A glycine, with no side chain to cover its backbone, sits in a loop at one side of this binding site, among helices bearing threonines, arginines and a leucine. The target is an XRE family transcriptional regulator from Brevundimonas, and the binder is a 90-residue miniprotein.

Target sequence: MNSDREQEGAVGNVTGAQLRAARGLLNMSVSDLSERTGLAINTIRKAEKTNGPAEVTTASARLLVTTLESAGVLFIAADRHGAGVRLESPDQEPLRRRRDKPSA

Starting binder: SLEARADEVLEAAFESPAVREFARENGISFAEVLSGIYRAVAAANGRAPSPENVRRGLYARRDGDNVFIRFRDRTISFRDLLRLIRERRR

Folding the sequences together gives this model.
């Protein structure tokens, strides 16, 4: 509650479905997310395996969410509708994978 | 577990104005600093950095009794970053 960036525990309650959807919006592979966060690929796969709360530590969940937010995703807590994700900017271009671009 | 050990440090870092200021002052995103902390905990527990992250310049490595975290052209010891995390202000 101290931080004005606290979002009702949405960070600590992120779902595997939200994580998969966020990567989809960004066109980001599990490998890309592993590189950006430092988390093992297996940890991310475990987090994303269920549609419910991601099965990782709170800190790992927060790291995943913070990384995806910095890449342009907004996480939306459940309300009258279920939890979700959306792009922060309406004209945002999906991120390109690191290894999809030809070298110069 | 590694995740459990990292959990304490990362939770404190999330609450640290000093860590956020460190990130801002050095042109490092907050997410990158948090990732660096996770990597430092892993390095302290014996994990070698991946070759890909070494090429990116975003890694941590153990050097004797010390762990160092690289953020591209910047390096900070894990001990110094832990000091920032423990500060009440910055």
């Amino acid at each position: 509650m101290n931080s004005d960036r606290e979002q009702e525990g949405a960070v600590g309650n992120v779902t595997g479905a939200q994580l998969r959807a966020a990567r989809g919006l960004l066109n980001m592979s599990v490998s890309d997310l592993s590189e950006r966060t430092g988390l093992a690929i297996n940890t991310i796969r475990k987090a994303e395996k269920t549609n419910g709360p991601a099965e990782v530590t709170t800190a790992s969940a927060r790291l995943l969410v913070t990384t995806l937010e910095s890449a342009g995703v907004l996480f939306i807590a459940a309300d009258r509708h279920g939890a979700g994700v959306r792009l922060e900017s309406p004209d945002q271009e999906p991120l390109r994978r690191r290894r999809d671009k030809p070298s110069a | 577990s590694l995740e459990a050990r990292a959990d304490e440090v990362l939770e404190a870092a999330f609450e640290s104005p000093a860590v956020r200021e460190f990130a801002r002052e050095n042109g490092i995103s907050f997410a990158e600093v948090l990732s660096g902390i996770y990597r430092a905990v892993a390095a302290a527990n014996g994990r070698a950095p991946s070759p890909e992250n070494v090429r990116r310049g975003l890694y941590a490595r153990r050097d004797g009794d010390n762990v160092f975290i690289r953020f591209r052209d910047r390096t900070i010891s894990f001990r110094d970053l832990l000091r920032l995390i423990r500060e009440r202000r910055r």

All structures and outcomes here are computed rather than measured, so every statement about binding is a prediction from a modelled interface. Each design makes one mutation in the current lead, which at first is the starting binder.

What happens when binder Ser35, in helix 3, is mutated to Val?

Prediction: The modelled interaction gets much weaker. Ser35 rests against target Thr37 and hydrogen-bonds to the backbone of Arg36 and Thr37. Valine is branched and lacks the hydroxyl, which may be why no reliable binding arrangement emerges.

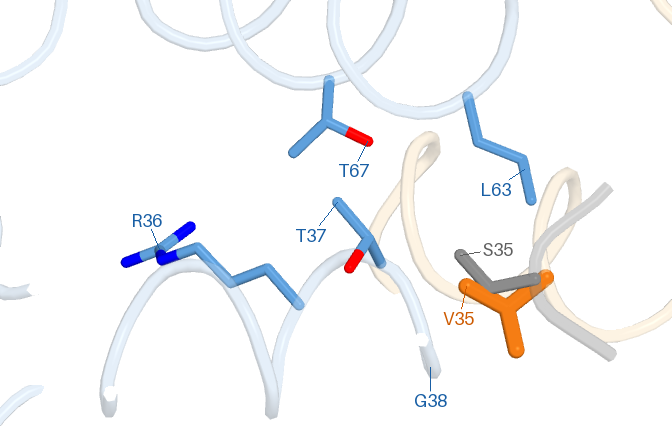
Ser35 to Val, with the old side chain gray, the new one orange and target residues, including Arg36 and Thr37, blue. The close-ups each come from a single predicted structure, whose polar contacts are dashed; the description keeps to bonds found in a majority of the models.

How does mutating Asp7 to Met in binder helix 1 fare?

Prediction: This design comes out behind. Methionine still touches target Ala59 but loses aspartate's hydrogen bond to its backbone. The salt bridge from binder Glu11 to target Arg62 also goes, suggesting that the longer side chain unsettles its surroundings.

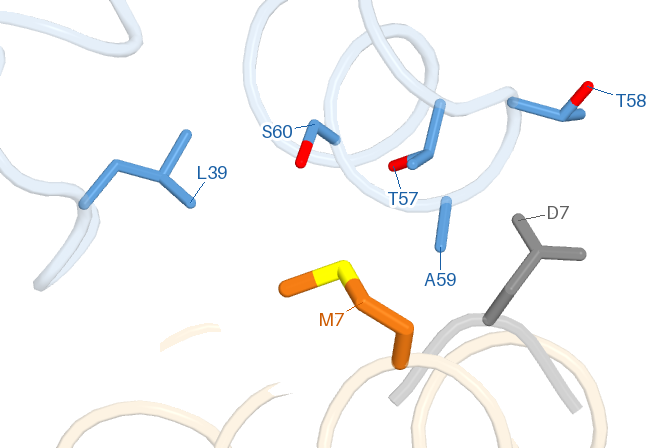
Asp7 to Met beside target Thr57, Thr58 and Ala59.

What follows from Ala6 to Val in the same binder helix?

Prediction: The modelled interaction weakens. Neither residue makes a lasting contact with the target, so the contacts do not explain the result.

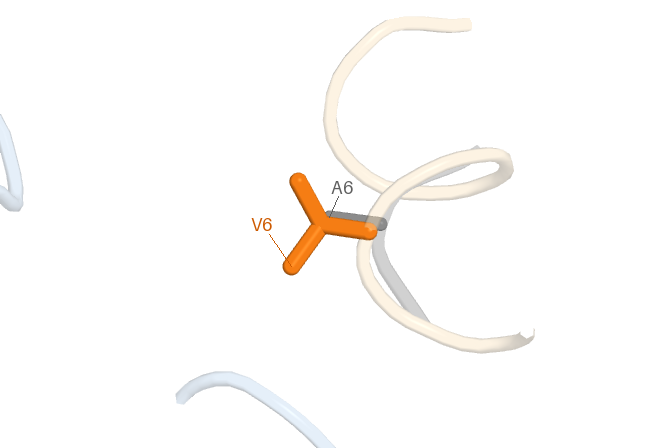
Ala6 to Val, with no target residue near enough to draw.

Suppose binder Phe14, in helix 1, is mutated to Asp. What changes?

Prediction: The design falls behind the current lead. Phenylalanine lies against target Arg62 and Thr66. Aspartate forms a salt bridge with Arg62 but gives up Thr66, and the binder shifts: its Asp7 leaves target Ala59 and its Glu11 loses the bridge to Arg62. A new charge pair apparently cannot replace the ring's broad nonpolar surface.

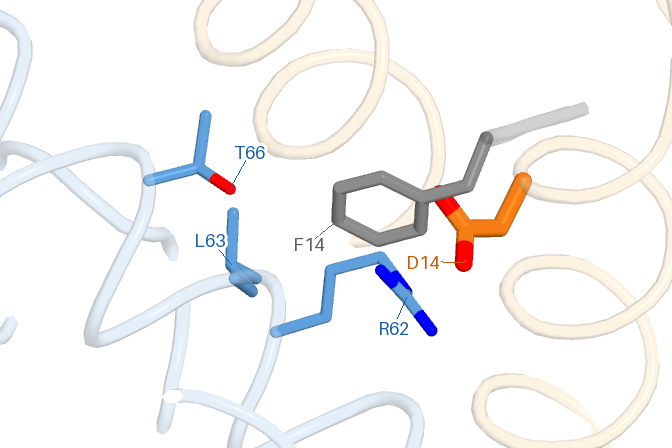
Phe14 to Asp facing target Arg62, Leu63 and Thr66.

What does Ser35 to Tyr do in binder helix 3?

Prediction: It makes the modelled interaction far weaker. Serine's bonds to the target backbone at Arg36 and Thr37 give way to an uncertain placement of the binder. Tyrosine has a hydroxyl, but at the end of a large ring. Together with valine, this suggests a need for a side chain both small and polar.

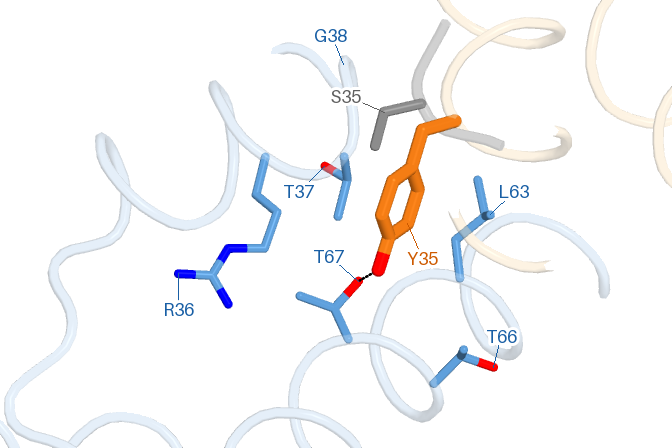
Ser35 to Tyr near target Arg36, Thr37 and Leu63.

What is the effect of Glu52 to Ala in binder helix 4?

Prediction: The design comes out about level, and the current lead stays. Glutamate rests on target Glu35, which alanine only grazes. Binder Asp7 also loses its hydrogen bond to target Ala59, so neither contact seems essential.

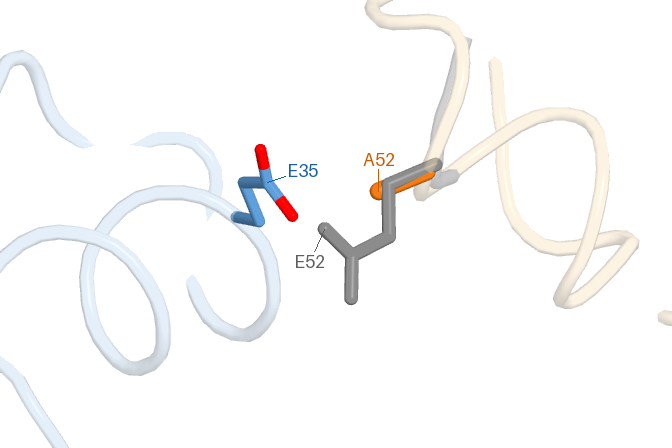
Glu52 to Ala by target Glu35, with the old binder overlaid on the new pose.

Where does Asp7 to Phe, in binder helix 1, leave the design?

Prediction: It ends up far behind. Aspartate fits against target Ala59, whereas the phenylalanine variant cannot be placed reliably. Considering methionine too, bulky nonpolar groups seem poorly suited here.

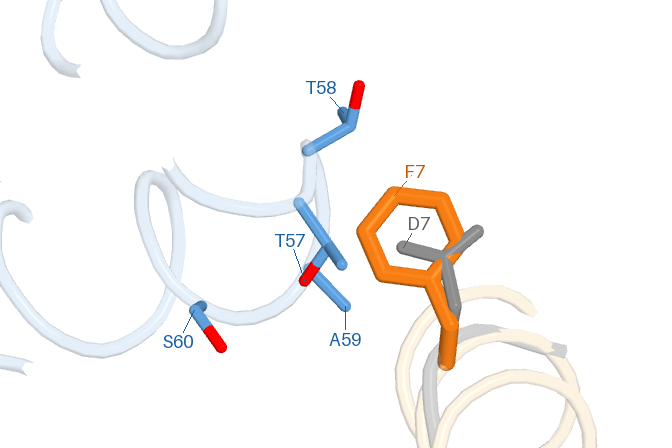
Asp7 to Phe near target Thr57 and Ala59, with the variant overlaid on the earlier pose.

How does the binder respond to Phe14 to Gln in helix 1?

Prediction: Its modelled interaction gets weaker. No dependable arrangement replaces the ring's packing against target Arg62 and Thr66. Both a charged and a neutral polar replacement fall short, pointing to a preference for nonpolar surface.

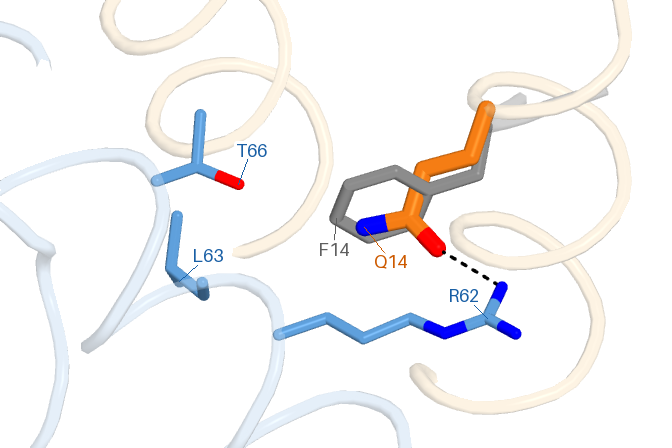
Phe14 to Gln beside target Arg62, Leu63 and Thr66.

What comes of Leu10 to Tyr, one turn earlier in that helix?

Prediction: The design trails by a wide margin. Leucine makes a nonpolar contact with target Ala59, and with tyrosine the binder's position becomes uncertain. The longer, rigid side chain probably does not fit there.

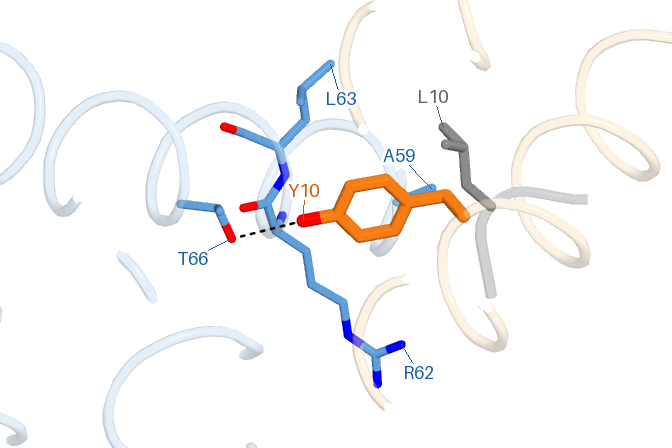
Leu10 to Tyr near target Ala59, Arg62 and Leu63.

What results from Glu3 to Asp, near the start of binder helix 1?

Prediction: The modelled interaction stays about the same, and the current lead remains. Glutamate hydrogen-bonds to target Thr43 and rests on Thr57, while the shorter aspartate only brushes Thr57. These contacts appear dispensable.

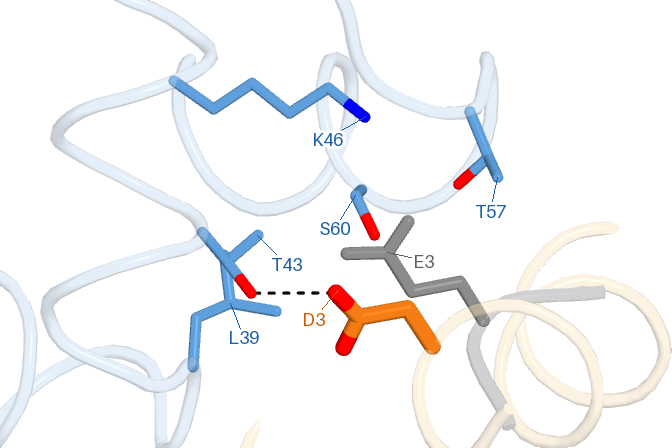
Glu3 to Asp near target Thr43, Lys46 and Thr57.

How does Glu52 to Tyr in binder helix 4 compare with the current lead?

Prediction: The modelled interaction is essentially unchanged, and the mutation is not kept. Tyrosine leans on target Glu35 as glutamate does. With acidic, small and aromatic residues faring alike, this position appears to contribute little.

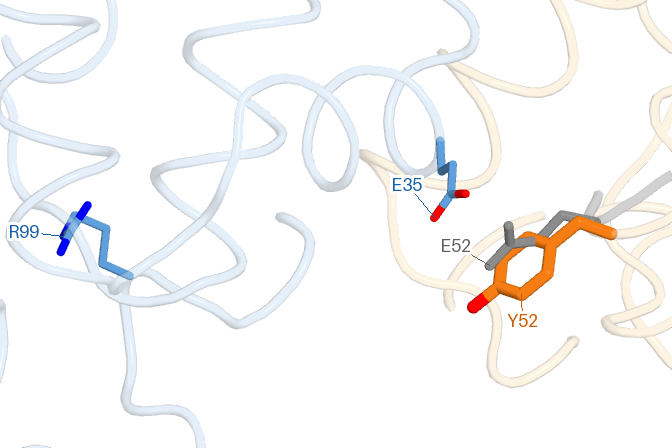
Glu52 to Tyr with target Glu35 and Arg99.

What happens with Tyr38 to Asn in binder helix 3?

Prediction: The modelled interaction gets much stronger, and this design becomes the current lead. Tyrosine lies across target Gly38, Leu39 and Leu63. Of these, asparagine keeps only Gly38, but it adds a hydrogen bond to the backbone of Thr37. A compact amide plausibly suits the exposed backbone beside a glycine better than a large ring does. Elsewhere, binder Phe14 reaches target Ala59, binder Asp7 leaves it, and binder Glu11 loses its salt bridge to target Arg62, so a broader adjustment may contribute.

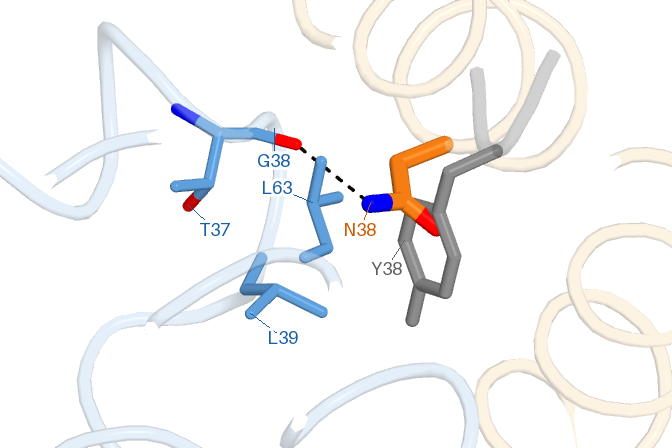
Tyr38 to Asn beside target Thr37, Gly38, Leu39 and Leu63.

How does Leu10 to Pro in binder helix 1 turn out?

Prediction: It comes out far behind. Leucine sits against target Ala59, but the proline variant finds no convincing placement. Proline lacks the backbone hydrogen needed for helical bonding, so it probably distorts the helix as well as removing leucine's contact.

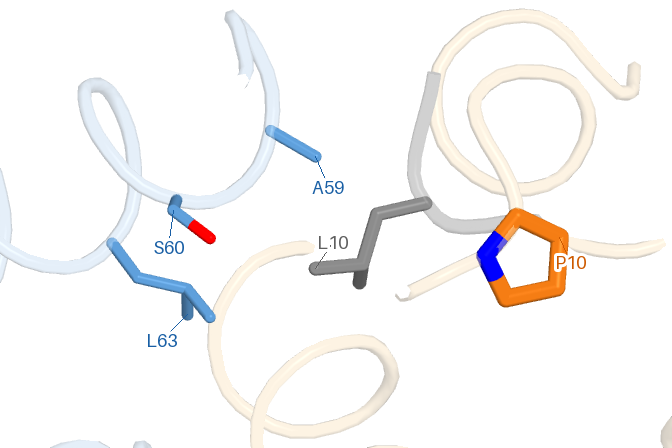
Leu10 to Pro near target Ala59, Ser60 and Leu63.

What does mutating Asn38 to Phe do in binder helix 3?

Prediction: The modelled interaction gets weaker, so asparagine stays. Phenylalanine covers target Gly38 and Leu39 but cannot make the hydrogen bond to Thr37. Binder Glu3 and Asp7 regain their original hydrogen bonds, while binder Phe14 leaves target Ala59. Both aromatic residues trail asparagine, supporting the inference that a compact polar group suits this spot.

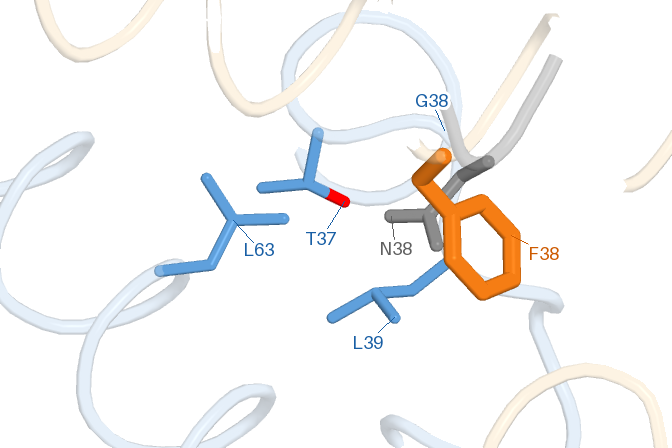
Asn38 to Phe facing target Thr37, Gly38 and Leu39.

What follows from Ser77 to Pro in binder strand 3?

Prediction: The design comes out ahead and becomes the current lead, carrying both Asn38 and Pro77. Neither serine nor proline holds a contact with the target, though binder Phe14 gains one with target Thr58. Proline's restricted backbone might subtly adjust the fold, but the contacts offer no direct explanation.

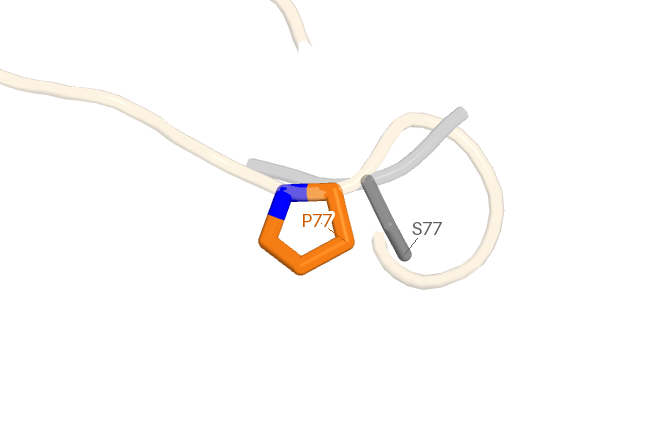
Ser77 to Pro, with the old binder overlaid on the new pose and no target residue near enough to draw.

Where does Glu11 to Asp, in binder helix 1, leave the design?

Prediction: It falls far behind. In the current lead, Glu11 nestles against target Thr57 and Ala59, hydrogen-bonding to Thr57 and to the backbone of Thr58 and Ala59. Aspartate merely grazes Ala59. Binder Phe14 trades target Thr58 and Ala59 for Leu63, and binder Ser35 loses its bond to target Thr37. A salt bridge gained between binder Glu15 and target Arg62 does not compensate. Since the mutation preserves charge, glutamate's extra reach is probably what matters.

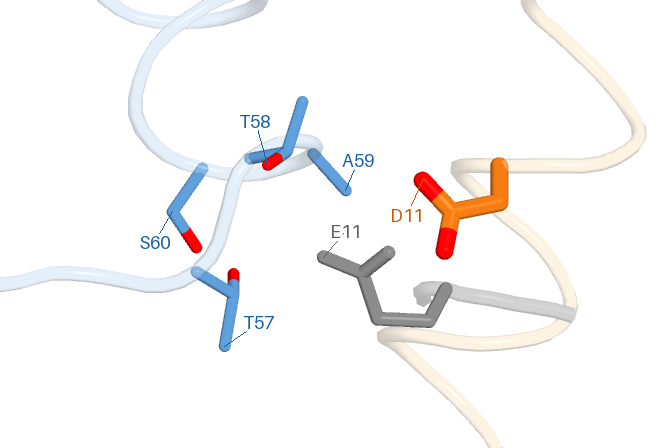
Glu11 to Asp beside target Thr57, Thr58 and Ala59.

What is the effect of Phe30 to Trp in binder helix 3?

Prediction: The modelled interaction becomes much weaker. Phenylalanine has no lasting target contact, and tryptophan only skims target Thr66. Meanwhile binder Glu11 loses its contacts with target Thr57 and Thr58. The larger ring may disturb the binder's own packing and so displace helix 1.

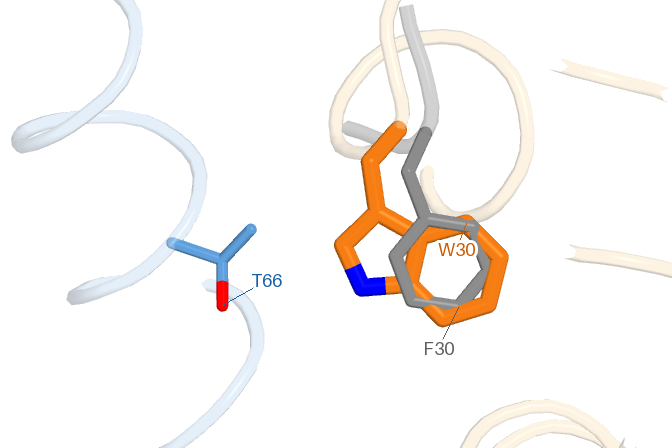
Phe30 to Trp near target Thr66, with the old binder overlaid on the new pose.

The best design overall combines Tyr38 to Asn with Ser77 to Pro. It comes out far ahead of the starting binder in the prediction, with a confidently modelled interface.

Final binder: SLEARADEVLEAAFESPAVREFARENGISFAEVLSGINRAVAAANGRAPSPENVRRGLYARRDGDNVFIRFRDRTIPFRDLLRLIRERRR

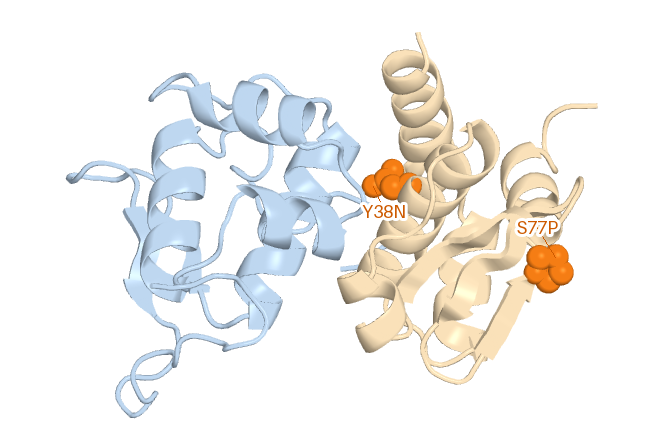
The final complex, with the target pale blue, the binder pale orange and the mutated side chains, Asn38 and Pro77, as orange spheres.

The predictions favor a binder that hydrogen-bonds to two stretches of target backbone. In binder helix 3, the small, polar Ser35 and Asn38 join Arg39 in engaging target Glu35 through Thr37. In binder helix 1, Glu11 has the length to reach target Thr57 through Ala59. Beside it, the favored side chains are nonpolar: binder Leu10 against target Ala59, and the ring of binder Phe14 across target Thr58, Ala59 and Arg62. Pro77 seems to help indirectly, while binder positions 3 and 52 tolerate the replacements tried.

The predictions argue against added bulk at binder positions 6, 7, 10, 30 and 35, aromatic rings at 38, polar residues at 14, a shorter acid at 11 and proline at 10. They also disfavor trading close packing or backbone hydrogen bonds for a salt bridge to target Arg62.